Engineer: The target is a MoaD/ThiS family protein from Chloroflexota.

Target sequence: MIEITLKFTGEMWARVGIYQTAFEFEGATLGDLLQTIFARYNVRDLVLDANDQFIFRSGVLVNGRSAKYLGGLAAPIHDGAEVILMRPSIGAM

Starting binder sequence: SLEKMLKSYIKQMKELLKKLDLSDEVKDLVRRVIAMGNVYVSQFVLTIMIIAYRWKKAGDKKKYKEAVDFLAEFAQDAIAEYEASQ

Backbone model:
């Protein structure tokens, strides 16, 4: 069981209603974490498209770096990490 | 309150504009975000500015550039989507 600090920005914050929470998941990678996040929060459509690919202009930051520099869904997530779901859009979909 | 949060975010963004090494174009993007007066867009942009400042203080030029590139890309996207919604 890994515990991280999960943060929601922009449209994700607006939809979820909280900026930050301690969050636990089983696994080792960003992909494992995202599966657990999507089970708890209705934000999948802000992170992945219909083809299960990262949405254009969405981002996930792990310890202040974009996951794209860390292996994407394979990016390792360690206990105590800061994970930020970045969504700039304010528009209704 | 959301109004107090917005005022705090705007103040912090103005302070970080003085502390970060940003191009005139990127500074203009941030000033446009400030002018929008939207708490969610402001919180989003401020989050990236804080990350950039952490890398600047750490002396990590590569990660600082990564953060500034994100700031420019995502601020531009946020402005475009807001303007399209008007």
């Amino acid at each position: 069981m890994i515990e991280i600090t999960l943060k929601f920005t922009g449209e994700m914050w607006a939809r979820v209603g909280i900026y930050q929470t301690a969050f636990e998941f089983e696994g080792a990678t960003l992909g494992d974490l995202l599966q657990t996040i999507f089970a708890r929060y209705n934000v999948r459509d802000l992170v992945l498209d219909a083809n299960d690919q990262f949405i254009f202009r969405s981002g996930v930051l792990v310890n202040g770096r974009s996951a794209k520099y860390l292996g994407g869904l394979a990016a390792p997530i360690h206990d105590g990490a800061e994970v930020i779901l970045m969504r700039p859009s304010i528009g209704a979909m | 309150s959301l109004e107090k949060m917005l005022k705090s975010y705007i103040k912090q963004m103005k302070e970080l504009l003085k502390k970060l090494d940003l191009s005139d174009e990127v500074k203009d993007l941030v000033r446009r975000v400030i002018a929008m007066g939207n708490v969610y867009v402001s919180q989003f942009v401020l989050t990236i500015m804080i990350i950039a400042y952490r890398w600047k203080k750490a002396g990590d030029k590569k990660k600082y550039k990564e953060a500034v590139d994100f700031l420019a890309e995502f601020a531009q996207d946020a402005i475009a989507e807001y303007e399209a919604s008007q």

Analyst: All structures and outcomes here are computed predictions, with no experimental check.

Engineer: What does Y9A do in the binder's first helix?

Analyst: Predicted affinity decreases. Y9 rests against target W13, whereas alanine makes no lasting contact. Binder Q43 also loses its hydrogen bonds to the backbone of target F8 and G10, so the ring may help seat the neighbouring interface. The starting design remains the parent.

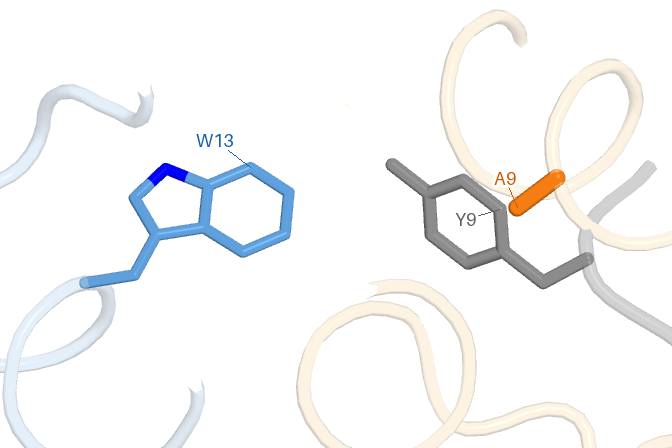
Y9A beside target W13, with the old side chain gray, the new one orange and target residues blue. Here and below, any dashes link polar atoms that lie close in one sampled model; the text counts only contacts that most of the models share.

Engineer: What about Y40S, in helix 3?

Analyst: This variant is predicted to bind more weakly. Tyrosine covers target G10, W13 and A14. With serine the binder shifts, and position 40 meets target P88 and hydrogen-bonds to the S89 backbone. Binder M5, Y9 and V39 all leave target W13, a loss of burial that the new bond apparently cannot repay.

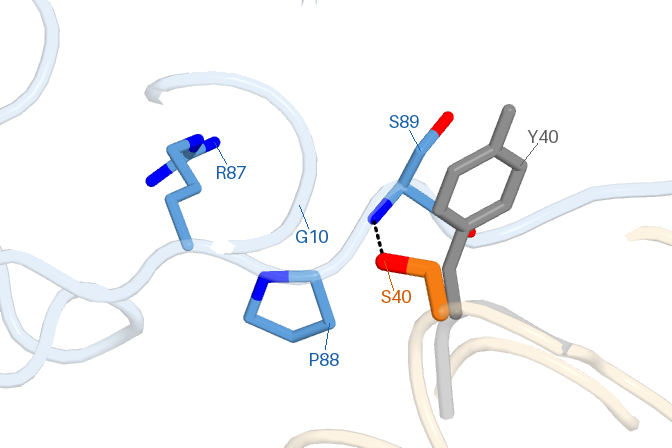
Y40S near target G10, R87, P88 and S89, with the old binder laid onto the new pose.

Engineer: And E66Q, in helix 4?

Analyst: Computed binding goes down. Glutamine still touches target Y69 but lacks the charge for glutamate's salt bridge with target R65. The two side chains are similar in size, which points to charge as the useful feature.

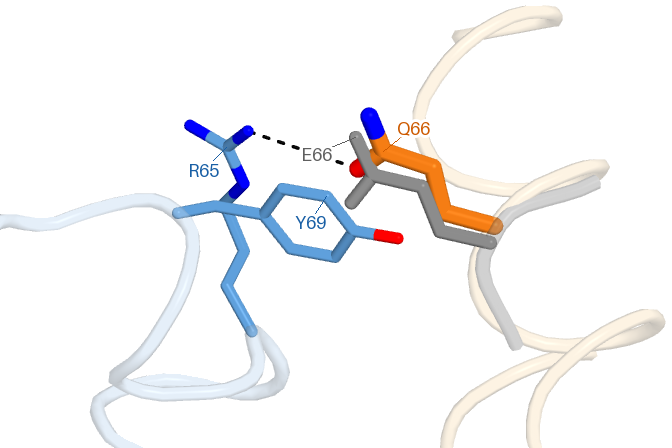
E66Q with target R65 and Y69.

Engineer: How does F74Y fare, further along that helix?

Analyst: Predicted binding is improved, and this variant becomes the parent. Phenylalanine lies against target S58 and P88, while tyrosine hydrogen-bonds to the S58 backbone. Its hydroxyl plausibly satisfies an exposed polar group in that loop. Binder E81 also gains a salt bridge with target R87, though binder V41 leaves target I90.

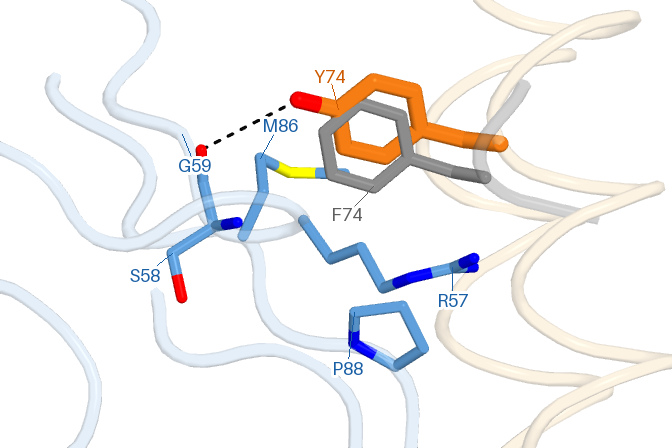
F74Y among target R57, S58, G59, M86 and P88.

Engineer: What happens with Y9R/F44H/R54K?

Analyst: Predicted affinity decreases sharply. In the parent, Y9 touches target W13, F44 covers target T9 and M86 through P88, and R54 pairs with target E82 near the like-charged K7. The variant cannot be placed reliably, so contacts cannot tell us which replacement is responsible.

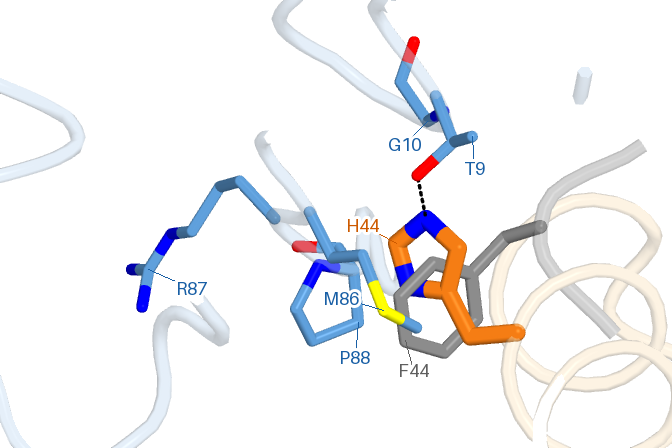
F44H with target T9, G10, M86, R87 and P88.

Engineer: And Y40N/Q43F/F70L?

Analyst: The combination is predicted to be strongly deleterious. N40 gives up target G10, W13 and A14 and only grazes S89. F43 still meets target T9 and Y19, but its ring cannot make glutamine's hydrogen bonds. L70 touches target S66 instead of L61 and M86. Lost burial and lost polar bonds may both contribute.

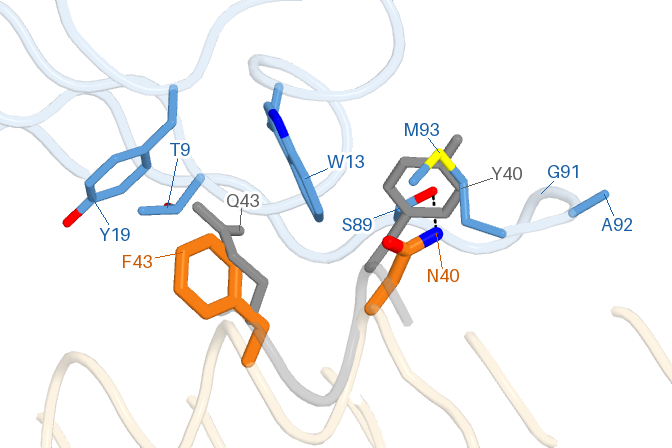
Q43F and Y40N near target T9, W13, Y19 and S89.

Engineer: What about Y40N/F44Y/Y74F?

Analyst: Computed binding goes far down, and no dependable arrangement emerges. The replacements remove the ring beside target W13, add a hydroxyl where F44 meets target T9 and M86, and delete the hydroxyl bonded to target S58. Their separate effects are unresolved.

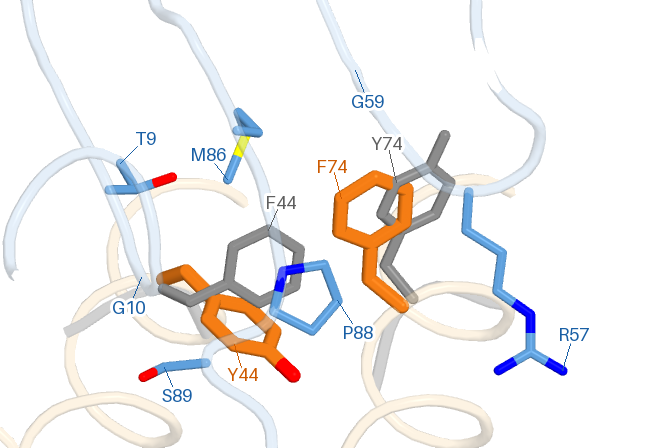
F44Y and Y74F near target T9, R57, M86 and P88.

Engineer: What does K63N do in helix 4?

Analyst: Predicted binding is reduced. Lysine lies against target R65 despite their shared positive charge. Asparagine keeps that contact, removes the repulsion and adds a hydrogen bond. That looks favorable, so the contacts do not explain the result.

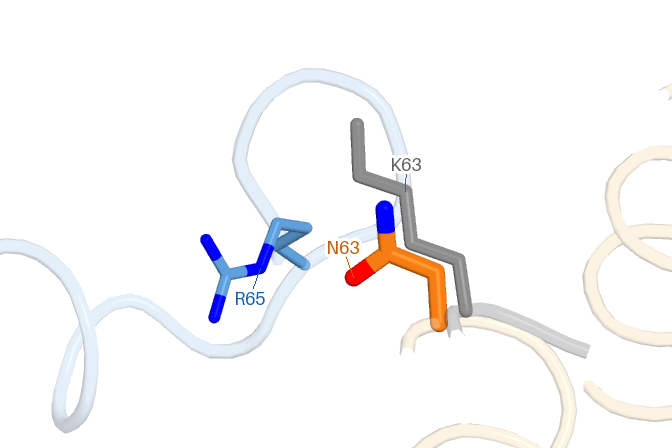
K63N beside target R65.

Engineer: How about Y40L/K63R/E66A?

Analyst: It is predicted to bind much more weakly, with no trustworthy placement on the target. Alanine cannot keep E66's salt bridge with target R65, while R63 retains a positive charge nearby, and leucine replaces the ring against target W13. Any of these could contribute.

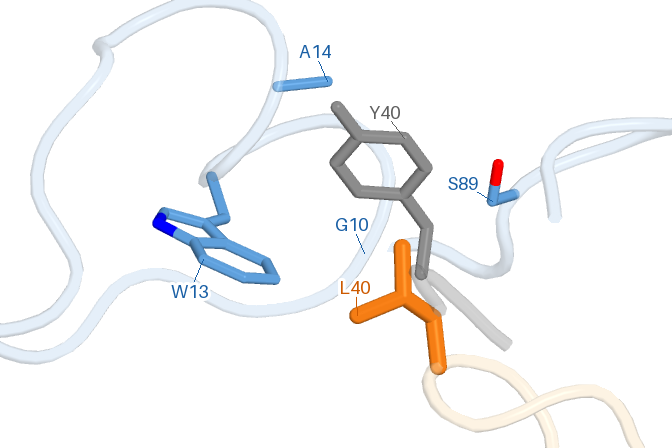
Y40L with target G10, W13, A14 and S89.

Engineer: And Q43F/F70L, with Y40 left in place?

Analyst: Predicted affinity decreases. F43 keeps contact with target T9, W13 and Y19 but loses the backbone hydrogen bonds, and L70 again trades target L61 and M86 for S66. The drop is smaller than for Y40N/Q43F/F70L, suggesting that Y40N adds its own cost in that setting.

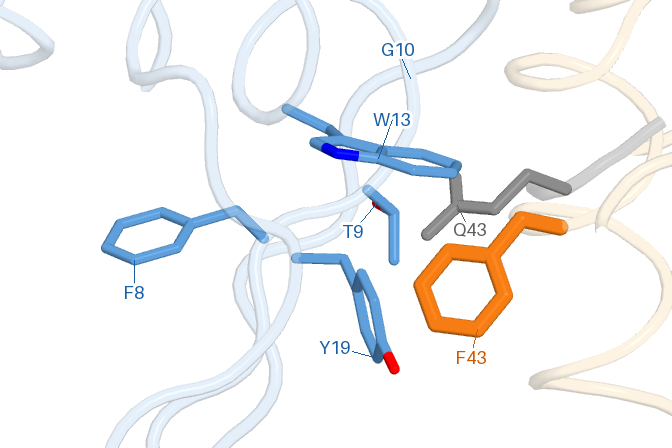
Q43F among target F8, T9, G10, W13 and Y19.

Engineer: What comes of F44E/S85N?

Analyst: This pair is predicted to be deleterious. E44 lies against target T9, G10 and M86 and hydrogen-bonds to the R87 backbone, but binder Q43 loses its bond to target F8. Near the binder's end, N85 loses serine's faint contact with target I90 and G91. Neither replacement can be singled out.

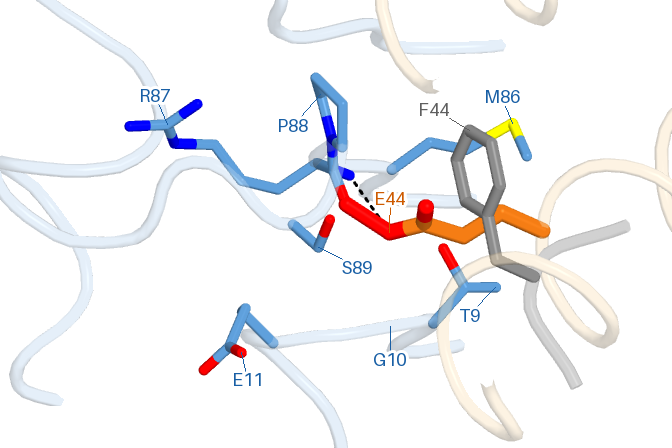
F44E near target T9, G10, M86 and R87.

Engineer: And M36I/F44E?

Analyst: Computed binding again goes down. In helix 2, I36 just brushes target I90, where methionine has no stable contact. E44 makes the same bond to target R87, while binder T47 leaves target I84 and binder F70 leaves target M86. Glutamate is the likely common cause in these two variants, although it never appears alone.

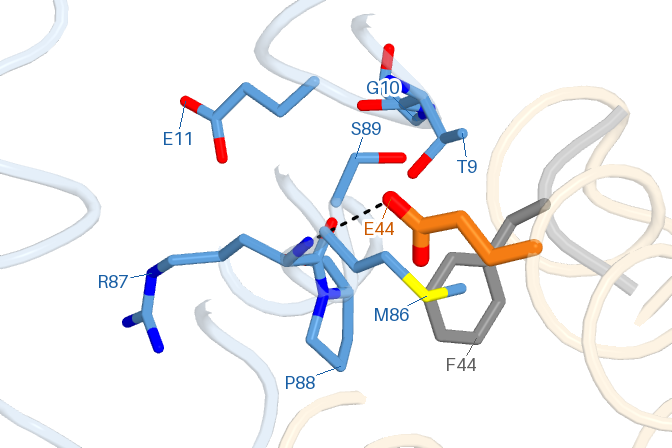
F44E, in the M36I/F44E variant, near target T9, G10, M86 and R87.

Engineer: What is the effect of T47F/E81I?

Analyst: Predicted binding is greatly reduced, and the binder's position becomes uncertain. T47 sits against target strand residues T9 and I84, where a phenyl ring may not fit. Isoleucine also cannot reproduce E81's salt bridge with target R87. Either could matter.

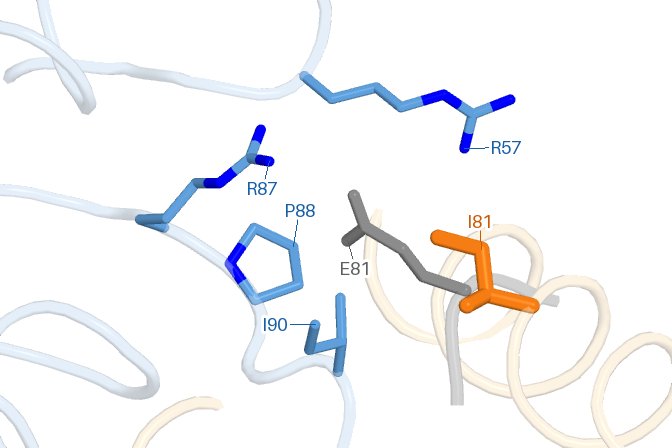
E81I near target R57, R87, P88 and I90, with the variant laid onto the parent's pose.

Engineer: What about Q43N by itself?

Analyst: Predicted affinity decreases steeply. Q43 hydrogen-bonds to the backbone of target F8 and G10 and touches T9, W13 and Y19. Asparagine keeps only the W13 contact, and binder E81 loses its salt bridge with target R87. The same amide on a side chain one carbon shorter apparently cannot reach the backbone.

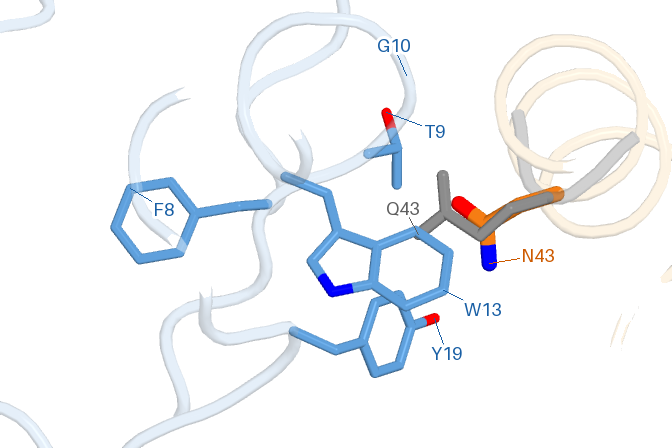
Q43N among target F8, T9, G10, W13 and Y19.

Engineer: How does F44D/A72R/A78V fare?

Analyst: It is predicted to bind much more tightly and becomes the parent. In place of phenylalanine's broad contact, D44 hydrogen-bonds to target T9 and the G10 backbone while still touching M86. Position 72 makes no persistent contact before or after, and V78 skims target R87 where alanine meets P88.

The binder shifts, so that its L2 reaches target W13 and its Y74 and D77 engage target S89. Binder Y9 and Q43 leave W13, and Q43 loses its bond to target F8. Aspartate may fit this polar spot better than the longer glutamate, but the gain belongs to the three replacements together.

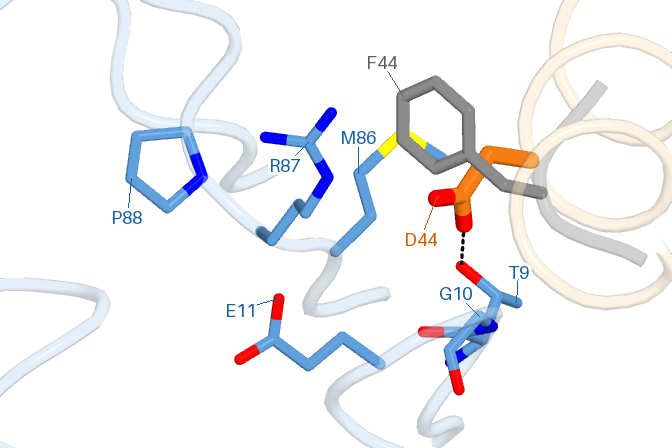
F44D near target T9, G10, M86 and R87.

Engineer: What does D77F do in helix 4?

Analyst: Computed binding goes down. Aspartate forms a salt bridge with target R57 and a hydrogen bond with target S89. Phenylalanine touches both and stays against target I90, but nonpolar contact seems a poor substitute for those bonds.

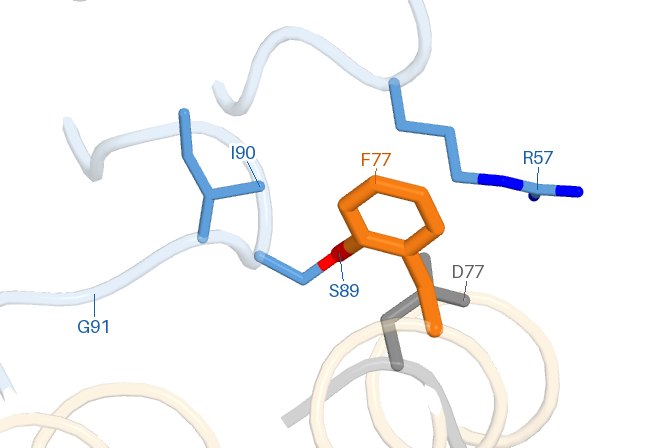
D77F with target R57, S89, I90 and G91.

Engineer: And E25K/Y40H?

Analyst: Predicted affinity increases, and both replacements pass into the parent. Histidine covers target G10, W13 and A14 as tyrosine does, consistent with a flat ring suiting that patch. Position 25, in helix 2, has no lasting target contact with either side chain. The contacts do not reveal why the pair helps.

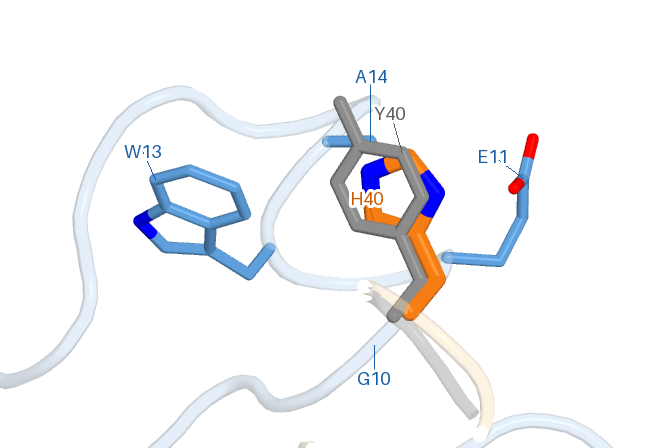
Y40H with target G10, E11, W13 and A14.

Engineer: What about H40Y/D44A?

Analyst: Predicted binding is greatly reduced. Y40 meets the same target residues as histidine, but A44 loses aspartate's hydrogen bonds and scarcely reaches target T9, G10 and M86. The binder shifts, and its D77 loses the salt bridge with target R57. This suggests that D44 is an anchor, though the reversal at position 40 may share the cost.

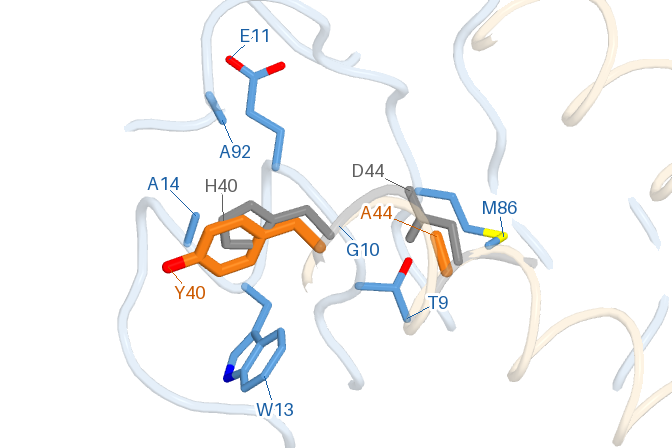
H40Y and D44A near target T9, G10, W13, A14 and M86.

Engineer: Which design is best overall?

Analyst: The one carrying E25K/Y40H/F44D/A72R/F74Y/A78V. It is predicted to bind much more tightly than the starting design, and its interface is modelled with confidence.

Final binder sequence: SLEKMLKSYIKQMKELLKKLDLSDKVKDLVRRVIAMGNVHVSQDVLTIMIIAYRWKKAGDKKKYKEAVDFLREYAQDVIAEYEASQ

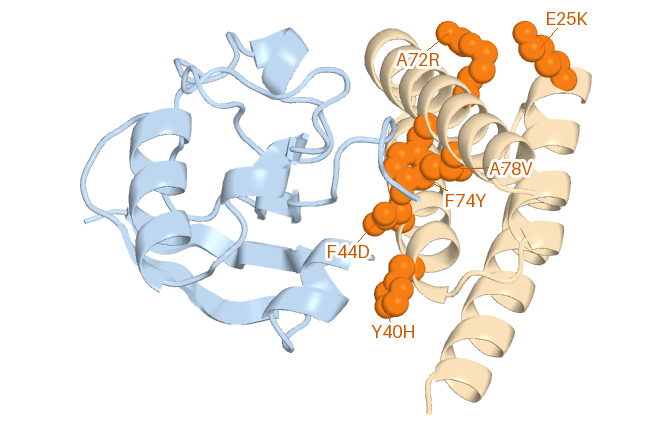
The final complex, with the target pale blue, the binder pale orange and side chains that differ from the start as orange spheres.

Engineer: What does this target want from a binder?

Analyst: On helix 3, the predictions favor a flat ring at position 40 against target W13, and polar side chains of particular lengths around target T9 and G10: glutamine at 43 and aspartate at 44. The evidence for Q43 is direct, while H40 and D44 each arrive with other replacements. Around them, binder L2 and M5 cover target W13, and binder T47, I48 and F70 cover the nonpolar patch of target L61, I84 and M86.

On helix 4, they favor tyrosine at 74 and acidic residues at 66 and 77, facing target R65 and R57. They disfavor shortening Q43, removing either of those negative charges, putting a small polar residue at 40, and, in the earlier pose, Y9A and K63N. On the less direct evidence of combined replacements, they also argue against glutamate or alanine at 44 and bulky rings at 43 or 47.